The target is small ribosomal subunit protein bS20 from a Gammaproteobacteria bacterium, and the starting design is an 88-residue minibinder with three helices.

Target sequence: MSSLSRPMANIQSAKKRSRQANSRNALKSSQRASIRTMIKSVEEAINQKDSSKAKDLFASAQKALDKLANKKVLPKNKVARQKSRLSNSIKKLG

Starting design: SEEEDKREFFLAVMLVIMIRLITVRRYIRKYRVSEEYKRRFEELKAIAEEVRRMGEAGELELTDEVLDELERLSDEIGALIDKIEAEQ

Co-folded model of the target and the binder:
Amino acid sequence: MSSLSRPMANIQSAKKRSRQANSRNALKSSQRASIRTMIKSVEEAINQKDSSKAKDLFASAQKALDKLANKKVLPKNKVARQKSRLSNSIKKLG
Amino acid sequence: SEEEDKREFFLAVMLVIMIRLITVRRYIRKYRVSEEYKRRFEELKAIAEEVRRMGEAGELELTDEVLDELERLSDEIGALIDKIEAEQ
């Protein structure tokens, strides 16, 4: 049994807090739309290998992580690992 | 702001999760993948789909703990990719 079977319980706790508390950390409408756009762009990358939308999404995400690496909101090693994850995952996809 | 930065990080994590799930699906279609790894894929996919649904519904608070758990989910999918590759 992987350790990930437990994170679902913690994620459900976060759902409860969001519904009962200030929505300050909750995703905004524009960011919810961005999730839908991201799903579509990733599906296009699979089906057509090389959609310009998918490439724009990937580049935008990489730029966002570069920007976050220069801020003190998140630990630098956390952002650095995520940059590596994104880069490696894009490479394997193509 | 801190909130906006966490949201941007969340979107980047979700993107990696989606890309990695797609890679596993391609490998399953391309290679002979054990039933154990196929079951693991379905488990990880189901968790990711629920997270996506919660995010789209505005039902997910982006605490440090939630972000850490999403990173672990991403790593578990990455580990599955590595295991499949090692068998090829």

Binder helix 1 lies along the target's helices, with Phe9 against target Leu68, Leu74, Lys78 and Gln82, and Ile19 against target Phe58, Ser89 and Leu93. Helices 2 and 3 add contacts, including salt bridges from helix 3 to target lysines and an arginine. All structures and binding effects here are computed and would need confirming by experiment.

Swaps always name binder residues. Each variant is made from the running best, initially the starting design, and compared with it.

Which label fits Glu8Ile + Ala12Leu + Ile19Leu + Arg52Tyr: beneficial, detrimental or neutral?

Prediction: Beneficial. In helix 1, Glu8 only grazes the target, whereas Ile8 rests against target Gln31, Ile35 and Leu68. Leu12 gives up alanine's backbone hydrogen bond to target Gln82 but extends beyond target Leu65 to Ile35, Ala61 and Ala64. Leu19 keeps isoleucine's partners, and Tyr52 in helix 2 loosens contact with target Ile39. Fuller hydrophobic packing plausibly helps, though no swap can be credited alone. All four are carried forward as the running best.

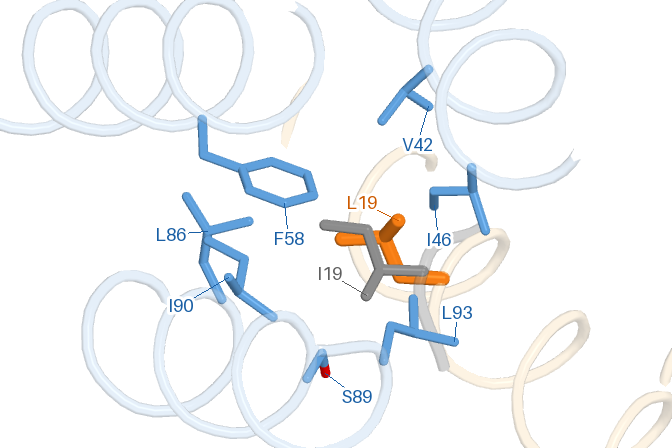
Ile19Leu beside target Phe58, Ser89 and Leu93, with the old side chain gray, the new one orange and target residues blue. In every panel, a dashed line is a polar contact in that particular model; only those that persist from model to model count as bonds in the text.

Is binding gained or reduced with Leu67Phe?

Prediction: Neither; it is about the same. Both side chains at this helix 3 position merely brush target Leu74 and Lys78, so the ring apparently finds little to grip. Leu67 stays.

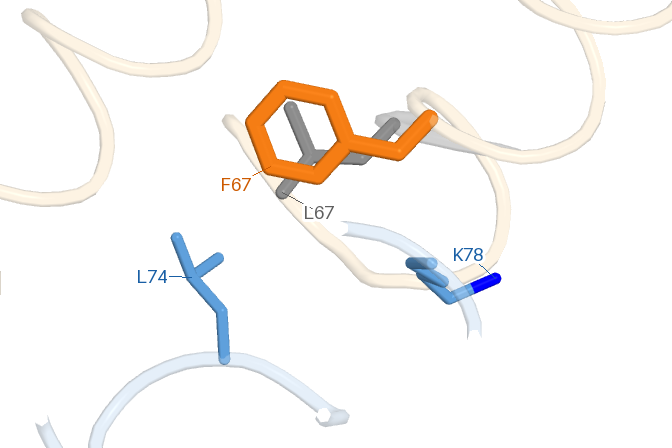
Leu67Phe near target Leu74 and Lys78.

Does Glu3Leu + Glu4Met + Leu19Arg + Leu60Ile render the binder less effective?

Prediction: Yes, far less effective, and no reliable pose emerges. Glu3 and loop residue Leu60 are marginal contacts, but replacing Glu4 removes a salt bridge to target Arg32. Arg19 also brings charge to the largely nonpolar site around target Phe58 and Leu93, a likely but unisolated cause.

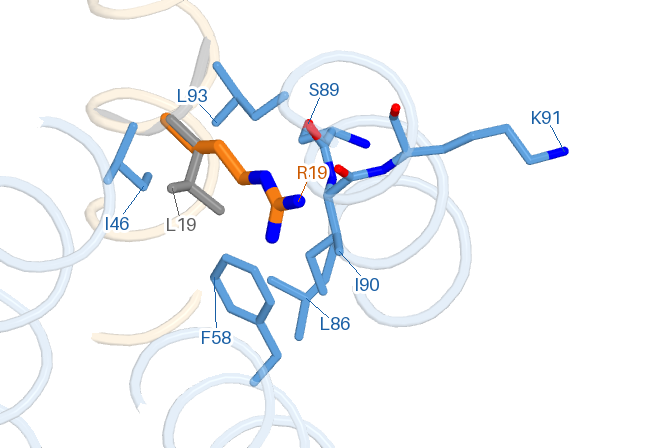
Leu19Arg laid onto the earlier design's pose, near target Phe58, Leu86 and Leu93.

Would Arg7Glu + Ile8Glu + Leu12Asn + Leu19Ile make the binder better?

Prediction: Probably not; it looks far worse. Glu7 pairs with target Arg32 while binder Glu4 loses that partner, and Ile19 keeps leucine's neighbours. Polar Glu8 and Asn12 both lose target Ile35, which suggests, without proving, that this patch prefers hydrophobic side chains.

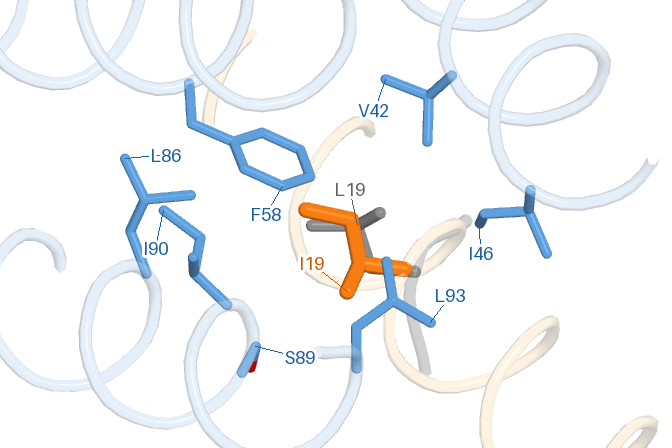
Leu19Ile beside target Phe58, Ser89 and Leu93.

Is Phe9Leu beneficial, detrimental or neutral?

Prediction: Detrimental. Leucine still meets target Leu68, Leu74, Lys78 and Gln82, so the contacts alone do not explain the loss. It may fill that space less fully than a broad aromatic ring.

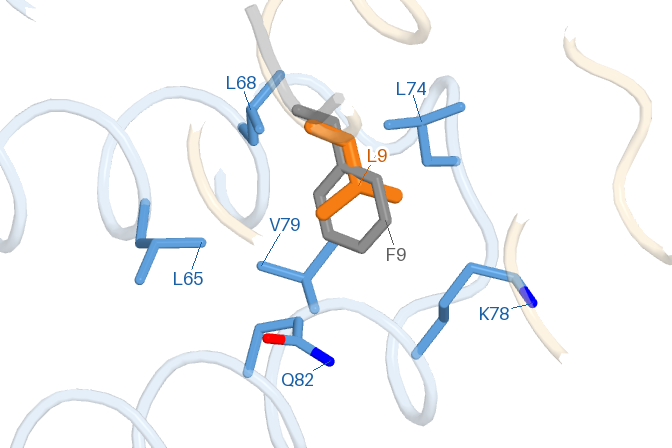
Phe9Leu among target Leu68, Leu74, Lys78 and Gln82.

Is binding gained or reduced with Glu2Tyr + Leu15Ile + Arg26Gln + Glu59Met?

Prediction: Greatly reduced. In helix 1, Tyr2 keeps target Val73, but Ile15 trades target Ile39 and Val42 for Met38, and Gln26 loses arginine's hydrogen bond to the backbone of target Leu93. In the loop, Met59 meets target Ala21, abandoning a backbone hydrogen bond with target Lys16. Any of these losses could contribute.

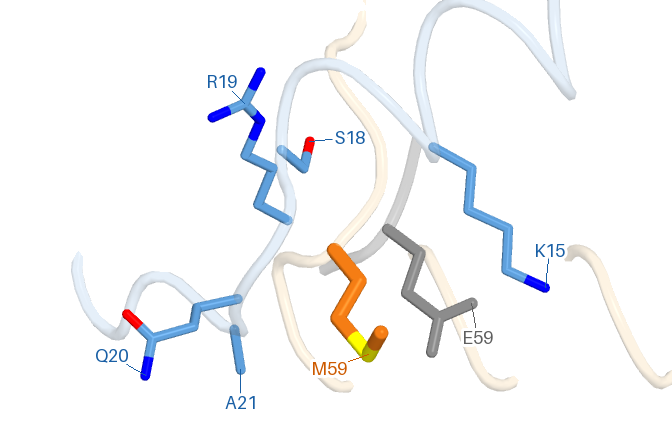
Glu59Met near target Lys15 and Ala21.

Does Arg20Lys render the binder less effective?

Prediction: Yes, less effective. In helix 1, Arg20 lies against target Arg85 despite their like charges. Lysine keeps the repulsion but loses the packing, perhaps because it lacks arginine's flat, stackable end group.

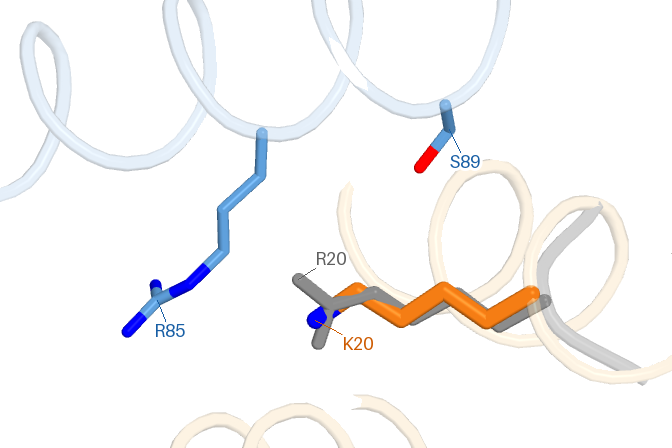
Arg20Lys near target Arg85 and Ser89.

Would Arg7Glu alone make the binder better?

Prediction: Probably not; it looks worse. In helix 1, Arg7 rests on target Arg32 and sits near the like-charged target Lys16. Glutamate removes that repulsion and forms a salt bridge with Arg32, although binder Glu4 stops packing there. The charges look better matched, so they do not explain this result.

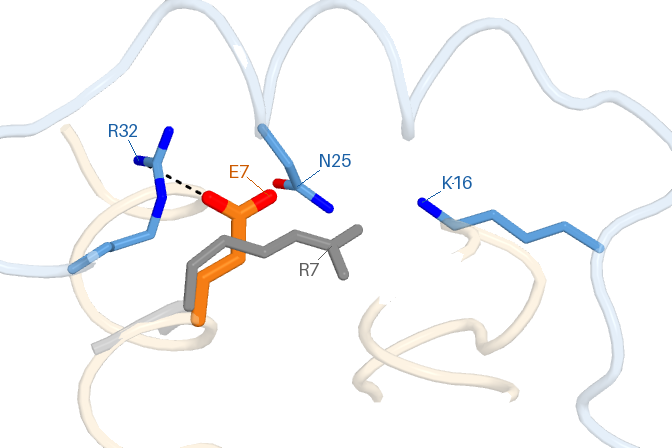
Arg7Glu near target Lys16 and Arg32.

Which label fits Glu4Arg: beneficial, detrimental or neutral?

Prediction: Neutral. Glu4, near the start of helix 1, hydrogen-bonds to target Ser29 and pairs with target Arg32, whereas arginine finds no lasting partner. Those polar links appear dispensable, perhaps because water competes for them. Glu4 stays.

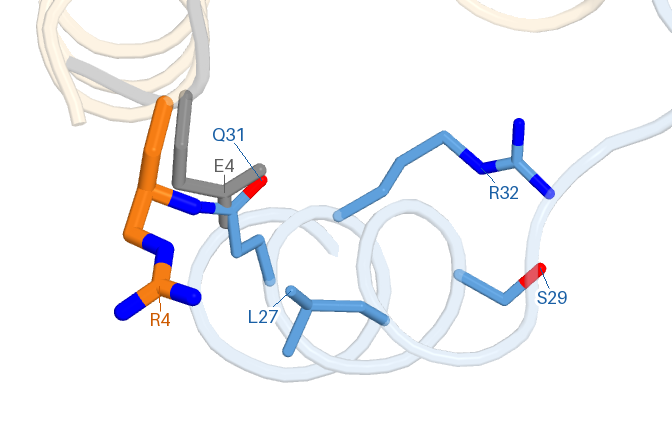
Glu4Arg near target Ser29 and Arg32.

Is binding gained or reduced with Asp5Trp + Phe9Ile + Arg25Asn + Glu69Val?

Prediction: Sharply reduced, with no dependable placement on the target. The swaps remove the Phe9 ring, the salt bridges from Asp5 to target Lys71 and from Arg25 to target Glu43, and the hydrogen bond from Glu69 in helix 3 to target Asn10. Their effects cannot be separated.

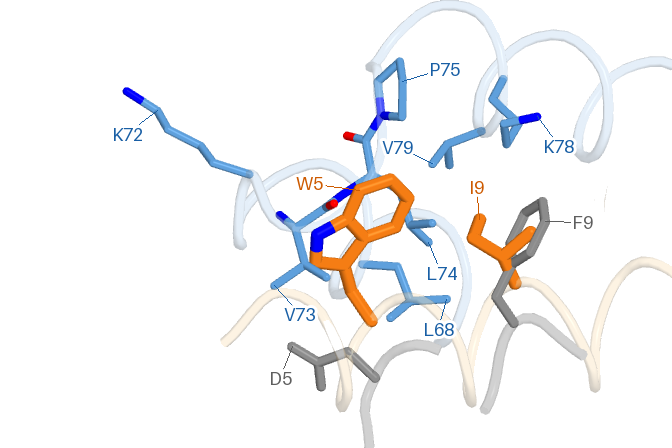
Asp5Trp + Phe9Ile laid onto the earlier design's pose, near target Leu68, Val73, Leu74 and Lys78.

Does Phe9Ala render the binder less effective?

Prediction: Yes, less effective. Alanine only skims target Leu68 and Leu74 and no longer reaches target Lys78 or Gln82. Together with the leucine result, this suggests that the site rewards a large side chain.

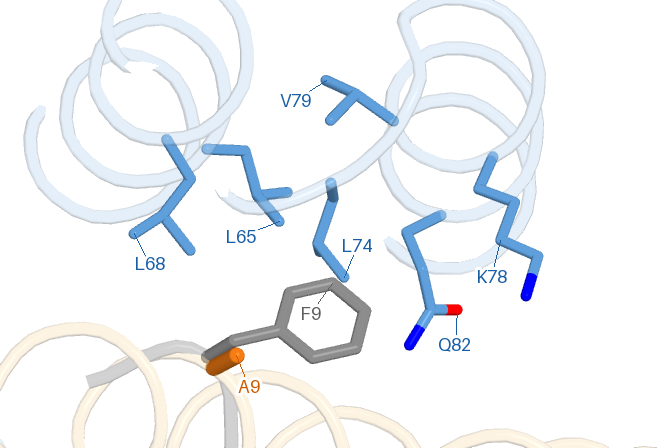
Phe9Ala among target Leu68, Leu74, Lys78 and Gln82.

Would Leu11Ile make the binder better?

Prediction: Probably not; it looks worse. In helix 1, Leu11 spans target Arg32, Ile35, Arg36 and Ile39, while isoleucine meets only target Gln31 and Ile35. The two residues are equal in size, so isoleucine's branching next to the backbone probably suits this surface less well.

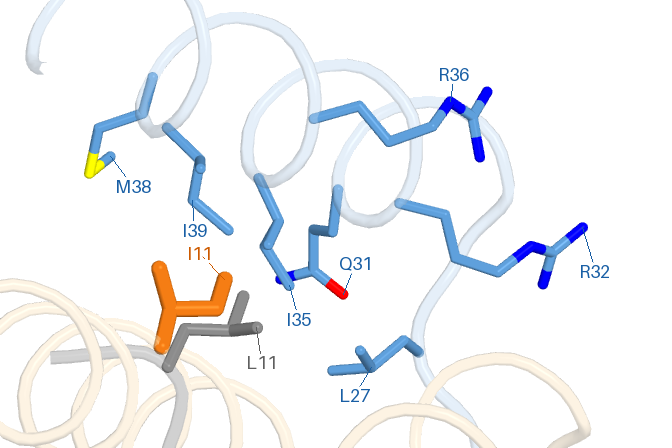
Leu11Ile near target Gln31, Arg32, Ile35, Arg36 and Ile39.

Is Arg72Tyr beneficial, detrimental or neutral?

Prediction: Detrimental. Arg72 in helix 3 has no consistent partner, and tyrosine gains contact with target Pro7. However, binder loop residues Glu59 and Glu61 lose their contacts with target Lys16 as new salt bridges form nearby. These mixed changes offer no clear explanation.

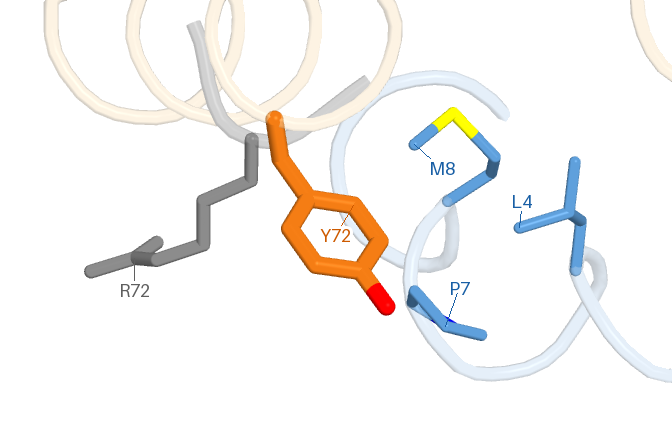
Arg72Tyr near target Leu4, Pro7 and Met8.

Is binding gained or reduced with Leu19Asn?

Prediction: Greatly reduced. Asparagine keeps target Phe58 but loses target Ser89 and Leu93. Its polar amide probably pays a price for leaving water to enter such hydrophobic surroundings.

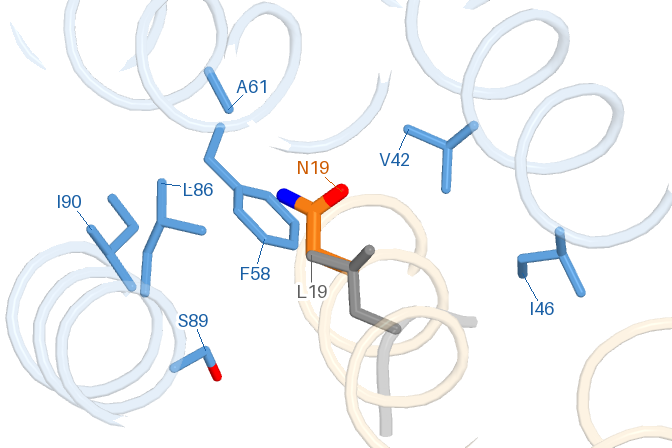
Leu19Asn near target Phe58, Leu86 and Ser89.

Does Leu19Pro render the binder less effective?

Prediction: Yes, far less effective, and the model cannot place it with confidence. Proline lacks the backbone hydrogen that a helix needs, so it probably distorts helix 1, besides removing leucine's reach toward target Phe58 and Leu93.

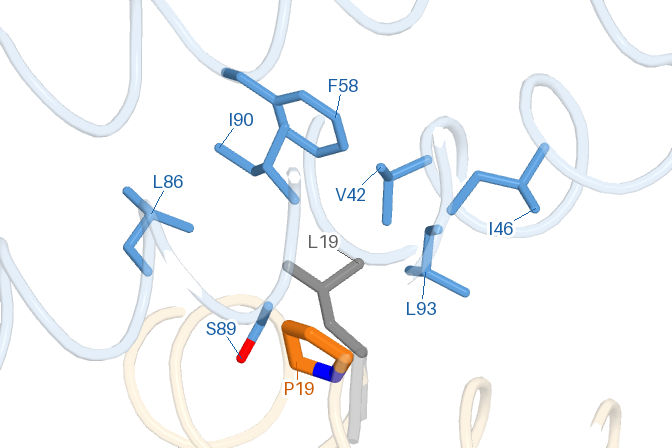
Leu19Pro laid onto the earlier design's pose, near target Phe58, Ser89 and Leu93.

Would Phe9Ile + Arg40Tyr + Glu43Val + Leu60Gln make the binder better?

Prediction: Probably not; it looks far worse. The binder shifts, and Ile9 retains only target Leu74. In helix 2, Tyr40 and Val43 give up hydrogen bonds to target Ser3, though the tyrosine meets target Met1 and Leu4. Gln60 holds no steady contact. The result fits a preference for Phe9 but does not isolate it.

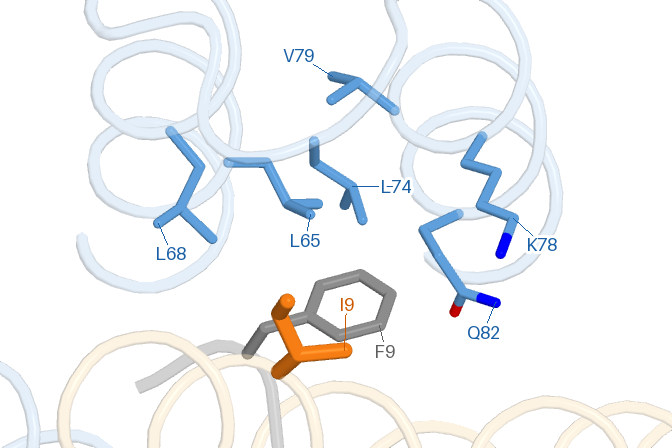
Phe9Ile among target Leu68, Leu74, Lys78 and Gln82.

Which label fits Leu19Phe: beneficial, detrimental or neutral?

Prediction: Strongly detrimental. The ring keeps target Leu93 and reaches target Val42, Leu57, Leu86 and Ile90, but loses target Phe58 and Ser89. Given the asparagine and proline results too, this site seems to need leucine's shape and helical fit as well as its hydrophobicity.

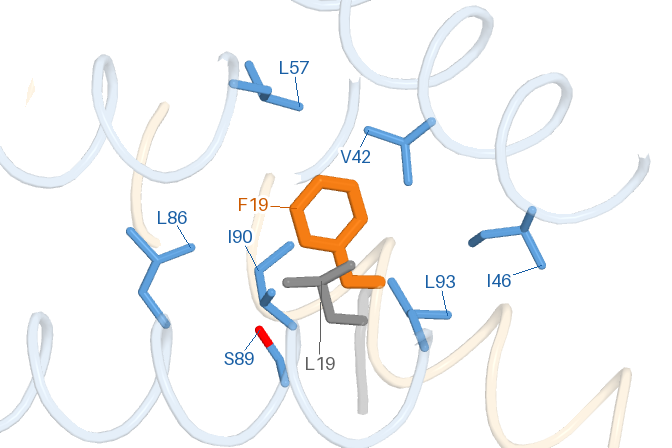
Leu19Phe among target Val42, Leu57, Leu86, Ile90 and Leu93.

Is binding gained or reduced with Met18Arg?

Prediction: Gained. In helix 1, Met18 lies against target Ile39 and Val42. Arginine instead packs against target Glu43 and forms a salt bridge with it, as binder Arg25 also does. A long, positive side chain seems well suited to this acidic edge of the hydrophobic patch. The swap is carried into the running best.

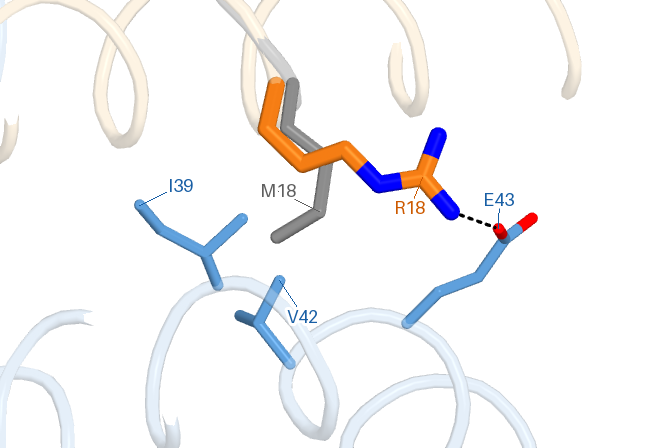
Met18Arg near target Ile39, Val42 and Glu43.

Does Met54Gln render the binder less effective?

Prediction: No; about equally effective. Both side chains at this helix 2 position rest against target Lys15, and their similar length may be all that contact needs. Met54 stays.

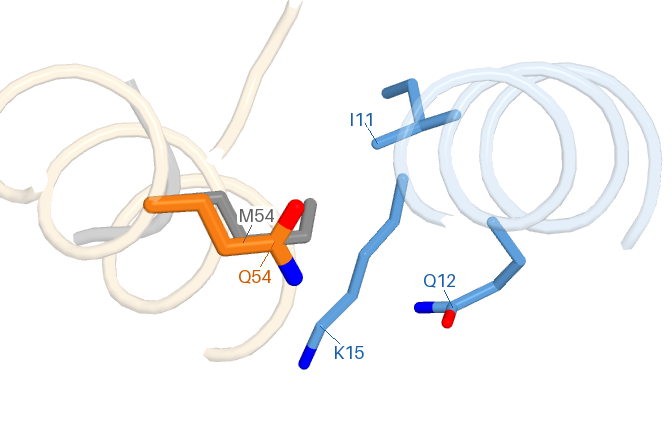
Met54Gln near target Ile11, Gln12 and Lys15.

The best design overall carries Glu8Ile + Ala12Leu + Met18Arg + Ile19Leu + Arg52Tyr. It is predicted to bind far better than the starting design, with a confidently modelled interface.

Final design: SEEEDKRIFFLLVMLVIRLRLITVRRYIRKYRVSEEYKRRFEELKAIAEEVYRMGEAGELELTDEVLDELERLSDEIGALIDKIEAEQ

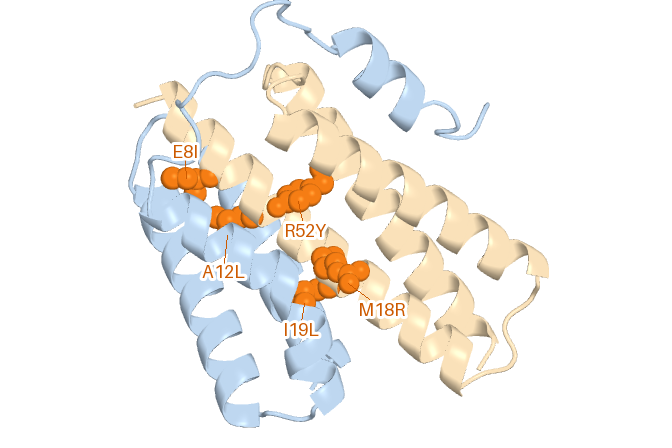
The whole final complex, with the target pale blue, the binder pale orange and side chains that differ from the start as orange spheres.

The predictions favor an interface carried by binder helix 1, with closely fitted hydrophobic side chains. They favor aromatic Phe9 against target Leu68 and Leu74, Leu11 along target Ile35 and Arg36, and Leu19 against target Phe58 and Leu93. Nonpolar Ile8 and Leu12, near target Leu68 and Leu65, also look useful, though they are tested only in groups.

Around that core, the predictions favor arginine at binder position 18 to pair with target Glu43, and keeping the binder's arginines at 7, 20 and 72. Binder positions 4, 54 and 67 tolerate the swaps tried. The predictions argue against shrinking Phe9, putting isoleucine at position 11, or placing a polar residue, proline or a bulky ring at position 19. They also caution against trusting an added contact or salt bridge without checking how the whole design fares.